# Mutating a helical minibinder against CutA

The target is the divalent ion tolerance protein CutA from Desulfovibrio: MSYLVYVTVPDTDEAEAIARMLVEARLAAGVNLLPGMRSVYRWRGAVREAGECLLTAHVSRAAFGDFCAVVRQNHSHEVPCIVALPIGEGHAPFLSWIAENSLPSKEREA

The starting design is a 74-residue minibinder: SEEEAQRRYNQIRLDYLLKRMDEDGSEKAIKLDARLLKKVSKRVDVEGDPENGRKLREAQRKLAALERKLAAAQ

The predicted pose of the binder on its target:
């Protein structure tokens, strides 16, 4: 089981650093960054608007917990937007690639 | 355990920061690295995790050197 993960980040440079960290550590198989996102949302009783960067990622279920922790700890927001959608169907070699390239960060000697 | 997991997260973060500092010394990179290093420093238990403690000190030394170089160029 793998996820398409949706994360919003307020700063594009921050989003890029998080993305590279996740891929290099094999906590995400791939990350897409789309700058120029405009967000409109309700927070603490008011409607807010902001420019943000969209970060989407392909992440195995096994890596998702560690993925979230690393994102949360490097994200400038106290409560970052991190949500995951299970991938129901996909191109089989691509799904295999996700599973092979997003692994938990558990201590390994390999 | 949550402590072991946090040590791994700190290792990932510090390894990446050290790599960034070796590859990119631009003003933009230095400013982002400073913010990220400050965040990870709050989570590193230097006494309980001496390996990440050493990496943290190395990253702090590299950042200080990059900051001095930037200041001298301005």
């Amino acid at each position: 089981m793998s996820y398409l993960v949706y994360v919003t980040v307020p700063d594009t440079d921050e989003a890029e650093a998080i993305a590279r960290m996740l891929v290099e550590a094999r906590l995400a198989a791939g990350v897409n960054l789309l700058p120029g996102m405009r967000s409109v949302y309700r927070w603490r009783g008011a409607v807010r608007e902001a420019g943000e960067c969209l970060l989407t990622a392909h992440v195995s279920r096994a890596a998702f917990g560690d993925f979230c922790a690393v994102v949360r700890q490097n994200h400038s927001h106290e409560v970052p937007c991190i949500v995951a959608l299970p991938i129901g169907e996909g191109h089989a070699p691509f799904l295999s690639w996700i599973a092979e390239n997003s692994l938990p960060s558990k201590e390994r000697e390999a | 355990s949550e402590e072991e997991a946090q040590r791994r997260y700190n290792q990932i973060r510090l390894d990446y920061l050290l790599k960034r500092m070796d590859e990119d010394g631009s003003e933009k990179a230095i400013k982002l690295d400073a913010r990220l290093l400050k965040k990870v420093s709050k989570r590193v238990d230097v006494e309980g995790d001496p390996e990440n403690g050493r990496k943290l000190r190395e990253a702090q030394r590299k950042l200080a050197a990059l900051e001095r170089k930037l200041a001298a160029a301005q």

The site on CutA is mostly helical. One stretch runs from the acidic Asp13 and Glu14 past Ala17, Arg20 and Met21 to Glu24 and Ala25. Another presents Asp66, Ala69, Val70, Gln73 and Asn74, and a loop adds Ser105 and Lys106. The binder meets this surface with its first two helices.

All structures and changes in binding described here come from computation, not measurement. Each variant is built on the best design so far and compared with it.

## Arg8Phe, Arg20Glu and Arg35Lys

This variant is a much poorer predicted binder. In the starting design, binder Arg8 hydrogen-bonds to target Ser105 and lies against Lys106, binder Arg20 grazes target Ala17, and binder Arg35 has no lasting partner. The mutated binder cannot be placed reliably, so its contacts cannot show which mutation does the damage. The starting design stands.

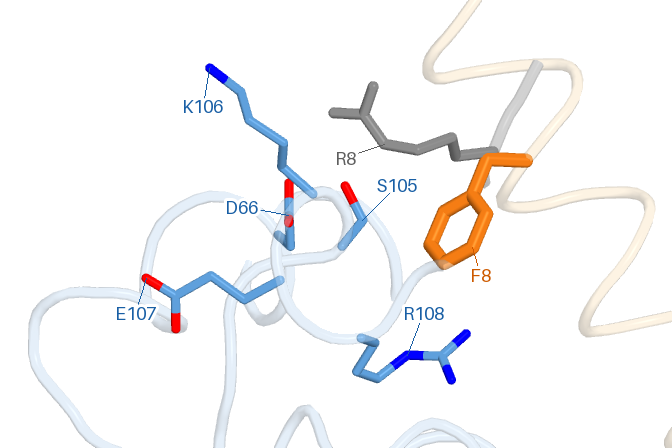
Arg8Phe near target Asp66 and Ser105 to Arg108, with the old side chain in gray, the new one in orange and target residues in blue. The close-ups each come from a single predicted structure, whose polar contacts are dashed; the text follows the consensus of the predictions, so the two can differ.

## Arg8Tyr, Arg35Glu and Lys39Glu

These mutations also give a much poorer predicted binder and are dropped. They replace the binder side chains that meet target Ser105 and Lys106 (Arg8) and Asn74 (Lys39), and no dependable binding mode emerges. Removing three positive charges and adding two negative ones may be costly beside a site with several acidic residues.

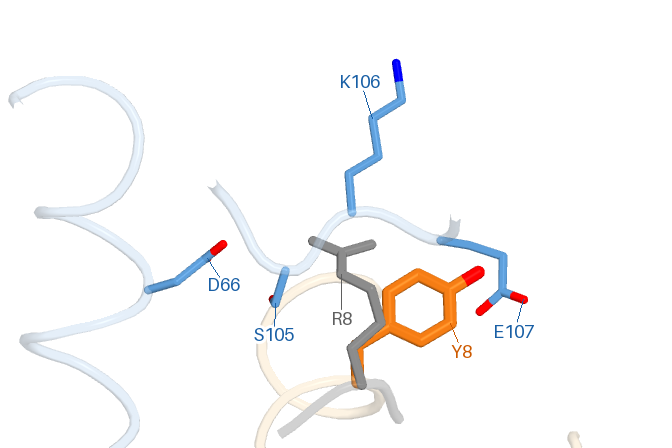
Arg8Tyr, overlaid on the earlier design's pose, near target Asp66, Ser105, Lys106 and Glu107.

## Arg8Phe

Alone, Arg8Phe makes a much better predicted binder and is carried forward. This first-helix position gives up its hydrogen bond to target Ser105, and the new ring rests against target Leu27, Ser105 and Arg108. Binder Ile12 also gains contact with target Met21.

Covering nonpolar surface is probably worth more here than an exposed hydrogen bond, for which water competes. The result also points to Arg20Glu, Arg35Lys or both as the trouble in the first variant, where a useful mutation was hidden by its companions.

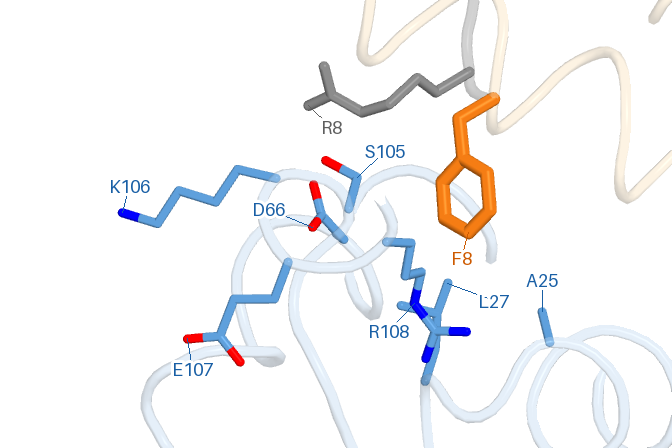
Arg8Phe among target residues including Ala25, Leu27, Ser105 and Arg108.

## Leu36Phe, Lys39Trp and Arg43Gln

The result is a far poorer predicted binder, which is set aside. These second-helix positions originally lie against target Asn74 and Gln73. In the variant the binder shifts: Phe36 meets target Leu33 and Pro35, Trp39 also meets Leu33, and Gln43 has no stable partner. Binder Gln6, Phe8 and Tyr9 lose contacts with target Gln73, Leu27 and Asp66, respectively. The larger rings may not fit beside Asn74, although no mutation is tested separately.

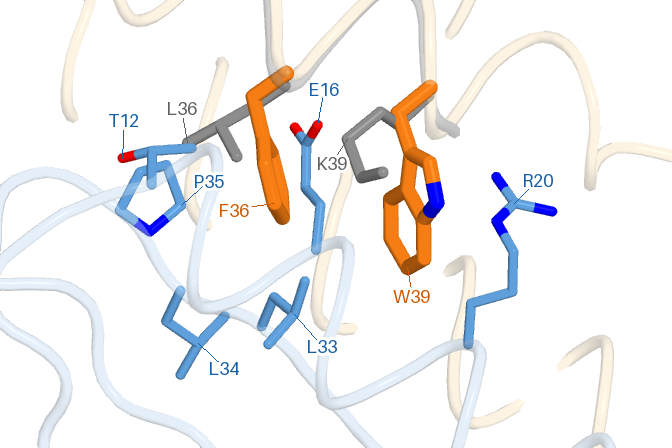
Leu36Phe and Lys39Trp near target Leu33, Leu34 and Pro35, with the old binder overlaid on the new pose.

## Arg13Ala

Arg13Ala yields a better predicted binder and joins Arg8Phe in the best design so far. The arginine, on the first helix, hydrogen-bonds to target Gln73 and Asn74, whereas alanine only brushes target Met21 and Asn74. However, binder Tyr9 now reaches Gln73, and binder Arg43 hydrogen-bonds to that residue's side chain and backbone. The long arginine may have been keeping its neighbours from a more favorable arrangement.

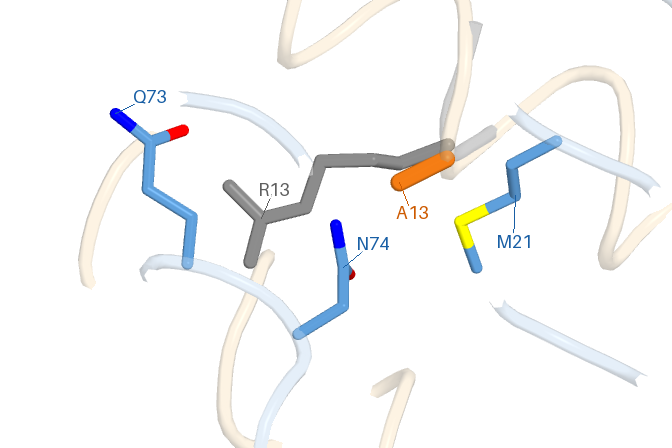
Arg13Ala beside target Met21, Gln73 and Asn74.

## Met21Ser

Serine in place of the binder's own Met21 gives a much poorer predicted binder, so methionine stays. This first-helix residue has no persistent contact with CutA, yet the variant has no reliable placement. The contacts do not explain the loss; methionine may support the binder's fold in a way that a small polar residue cannot.

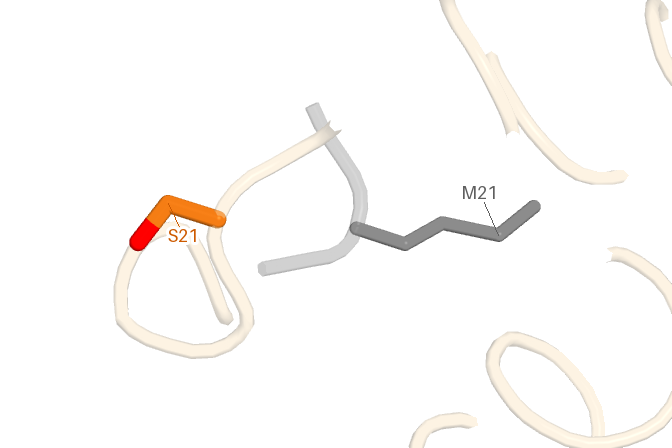
Met21Ser, overlaid on the earlier design's pose, with no target residue near enough to draw.

## Ala13Thr, Ala29Ser and Val40Leu

This variant is about as good a predicted binder as the best design so far, and is not adopted. Binder Thr13 gains a hydrogen bond to target Asn74, while binder Lys39 loses contact with the same residue. Second-helix positions 29 and 40 have no regular target partner before or after. The gain and loss may simply cancel.

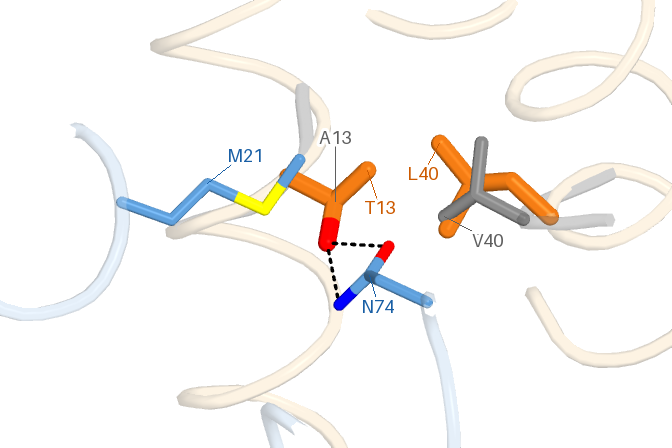
Ala13Thr and Val40Leu with target Met21 and Asn74.

## Leu32Gln

Leu32Gln produces a far poorer predicted binder and is discarded. On the second helix, leucine lies against target Asp13 and Glu14; glutamine hydrogen-bonds to Asp13 but no longer covers Glu14. A salt bridge that binder Arg35 makes to Glu14 in the best design so far disappears, as does the packing of binder Lys28 and Lys39 against the target.

New contacts from binder Leu36 to target Met21 and from binder Arg43 to target Asn74 do not compensate. Leucine's shape may seat the helix so that its charged neighbours can reach the acidic patch.

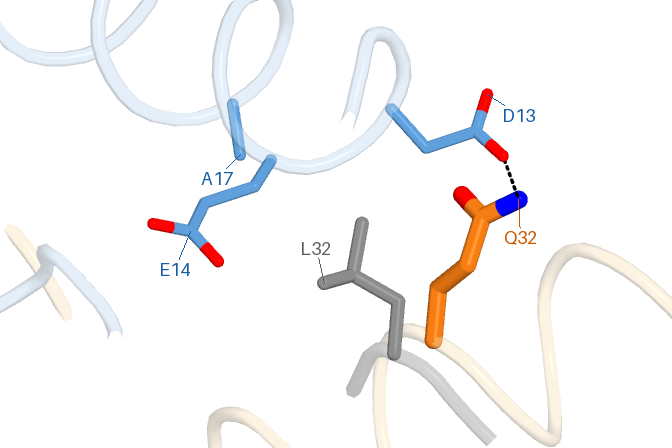
Leu32Gln beside target Asp13, Glu14 and Ala17.

## Gln6Thr

With Gln6Thr, the design is a much poorer predicted binder, and glutamine is retained. Gln6, on the binder's first helix, hydrogen-bonds to target Gln73, while threonine finds no lasting partner. It is probably too short to span the gap, and its branched side chain is also less suited to a helix.

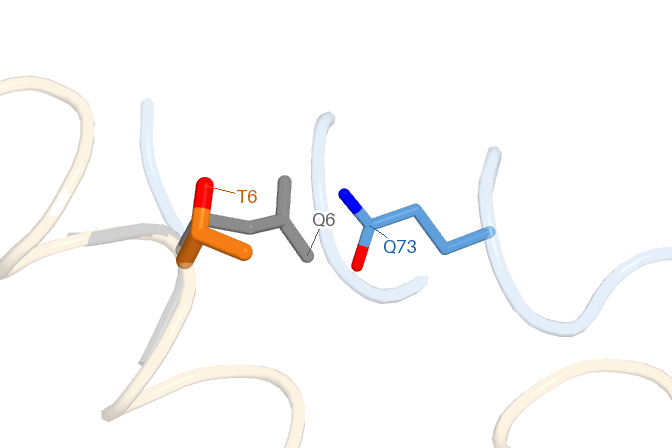
Gln6Thr with target Gln73.

## Ala5Arg, Tyr9Arg and Glu67Lys

This combination is a much poorer predicted binder and is not kept. Binder Tyr9 hydrogen-bonds to target Asp66 and spreads across Ala69, Val70 and Gln73. Arg9 forms a salt bridge with Asp66 and still meets Ala69 and Val70, but loses Gln73. Binder Arg5 only skims the target, and position 67, on the third helix, makes no stable contact.

Binder Phe8 also leaves target Leu27, binder Arg43 loses a hydrogen bond to Gln73, and binder Glu4 approaches the like-charged target Glu109. Losing the tyrosine ring is a plausible cause, but it is not isolated.

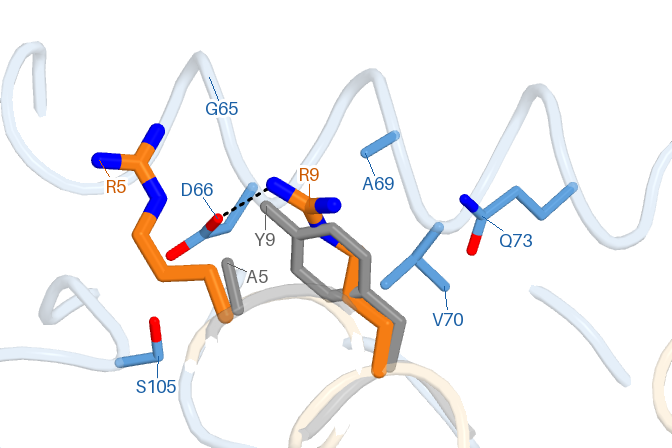
Tyr9Arg and Ala5Arg near target Asp66, Ala69, Val70, Gln73 and Ser105.

## Ala5His, Gln6Leu and Leu32His

A far poorer predicted binder results, and the mutations are dropped. Binder His5, like alanine, just grazes target Ser105. Leu6 cannot hydrogen-bond to target Gln73, and His32 makes only glancing contact with target Asp13 and Ala17. The salt bridge from binder Arg35 to target Glu14 is again lost, along with packing by binder Lys28 and Leu36. This agrees with the single mutations at positions 6 and 32, without showing which matters more.

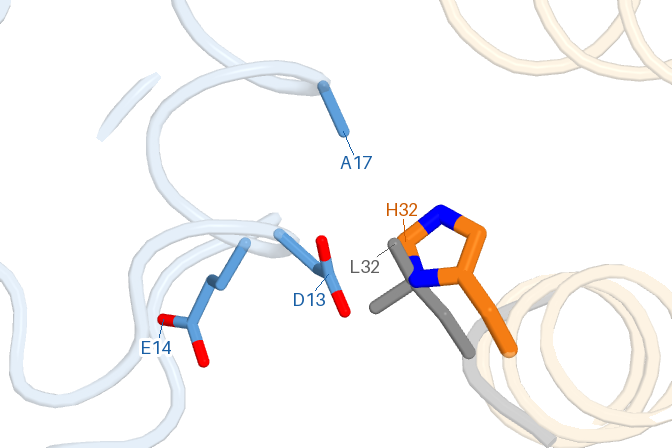
Leu32His beside target Asp13, Glu14 and Ala17.

## Tyr9Glu, Ile12Phe and Leu32Met

The variant is a much poorer predicted binder and is rejected. It replaces three binder residues that sit against CutA, including Ile12 on target Met21 and Ala25, and yields no trustworthy complex. Glu9 might be repelled by target Asp66, and Phe12 might be too bulky, but there are no new contacts to support either idea.

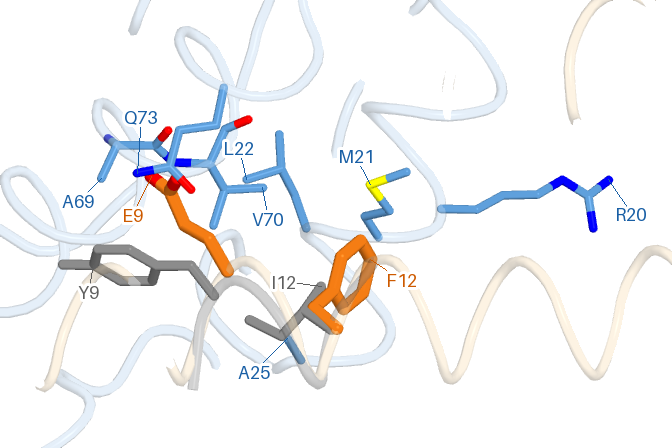
Tyr9Glu and Ile12Phe, overlaid on the earlier design's pose, near target Met21, Ala25, Ala69, Val70 and Gln73.

## Phe8Glu, Ile12Met and Lys28Gln

Together these make a far poorer predicted binder, leaving the best design so far unchanged. The binder loses the ring that covers target Leu27, the branched side chain on target Met21 and Ala25, and the charge that pairs with target Asp13. Its position on CutA becomes uncertain, and any of these losses could contribute.

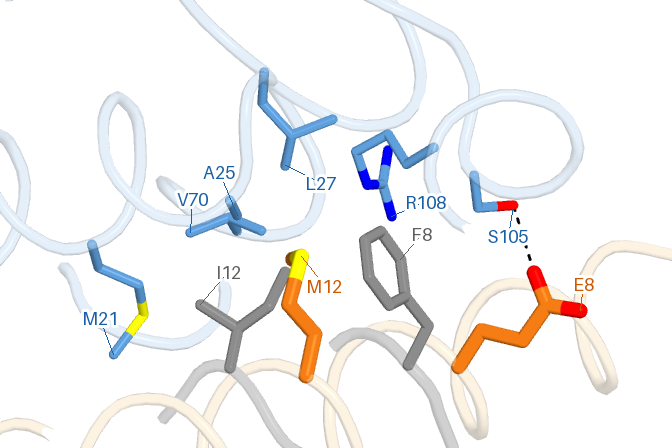
Phe8Glu and Ile12Met with target Met21, Ala25, Leu27, Val70, Ser105 and Arg108.

## Gln6Asn, Ala13Asn and Lys39Tyr

This too is a much poorer predicted binder and goes no further. Beforehand, binder Gln6 hydrogen-bonds to target Gln73, and binder Lys39 lies on target Asn74 and bonds to the backbone of His75. Afterwards, no reliable arrangement is found. Asn6 may be too short, or the larger residues at 13 and 39 may crowd Asn74.

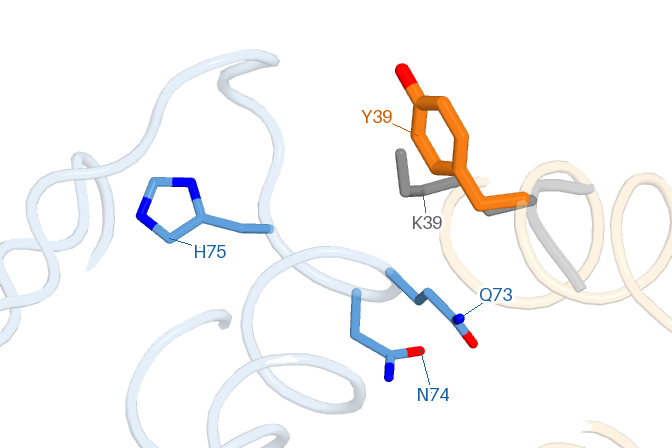
Lys39Tyr, overlaid on the earlier design's pose, beside target Gln73, Asn74 and His75.

## Gln11Arg, Arg20Lys and Lys28Arg

This variant is a better predicted binder, and all three mutations are carried forward. Binder Arg28 keeps the salt bridge that lysine makes with target Asp13. Binder Lys20 lightly touches target Arg20, position 11 still has no steady partner, and binder Phe8 loses contact with target Arg108. These contacts do not clearly explain the gain. The extra positive charge may suit the acidic site, but no single mutation can be credited.

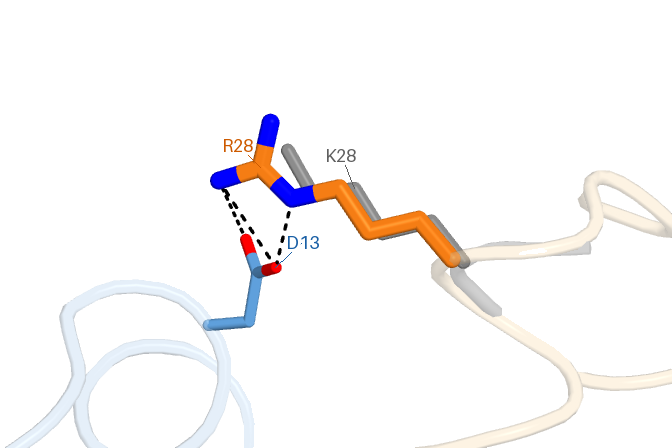
Lys28Arg with target Asp13.

## Arg28Met

Arg28Met gives a poorer predicted binder, so arginine stays. The salt bridge from the second helix to target Asp13 is lost, and methionine makes no lasting contact in its place. Binder Phe8 regains target Arg108, while binder Glu4 moves near the like-charged target Glu109. The result suggests that the positive charge shared by lysine and arginine is useful here.

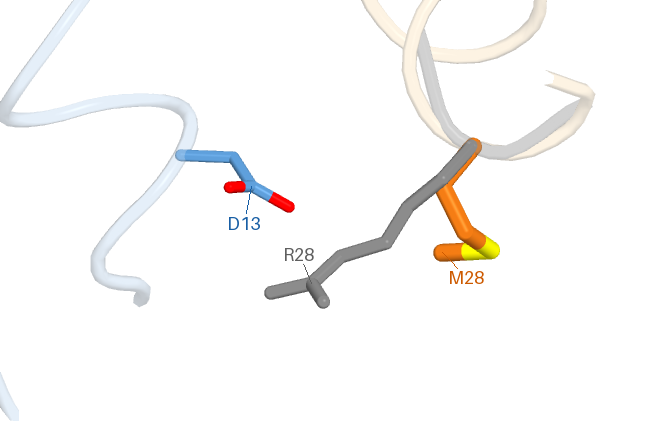
Arg28Met with target Asp13.

## The design with Arg8Phe, Gln11Arg, Arg13Ala, Arg20Lys and Lys28Arg

The best design overall carries these five mutations: SEEEAQRFYNRIALDYLLKKMDEDGSERAIKLDARLLKKVSKRVDVEGDPENGRKLREAQRKLAALERKLAAAQ

It is a much better predicted binder than the starting design, and its interface is modelled with confidence.

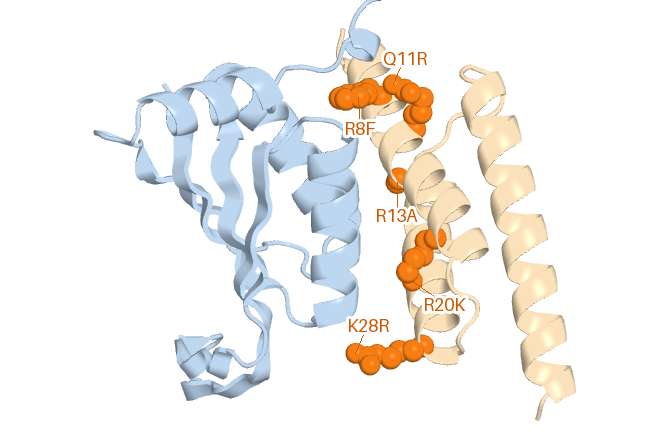
The whole final complex, with the target in pale blue, the binder in pale orange and side chains that differ from the start as orange spheres.

## What CutA wants from a binder

The predictions favor a first helix with a nonpolar, largely aromatic face: Phe8 on target Leu27, Tyr9 across target Asp66, Ala69, Val70 and Gln73, and Ile12 and Tyr16 around target Met21. Of these, only position 8 is tested alone. They also favor glutamine at binder position 6 and a small residue at 13, which appears to leave room for binder Tyr9 and Arg43 at target Gln73.

On the second helix, the predictions favor leucine at 32, against target Asp13 and Glu14, and a positive side chain at 28. Binder Leu36 and Lys39 cover target Asn74. Modelled salt bridges from binder Lys19, Glu23 and Arg35 to target Glu24, Arg20 and Asp11, respectively, complete the interface, though their individual worth is untested.

The predictions argue against shortening binder Gln6, making Leu32 polar, removing the charge at 28, or putting serine in place of binder Met21. With less certainty, because the mutations come in groups, they also disfavor large rings at 36 and 39, charged replacements for Tyr9, and new acidic residues on the binding face.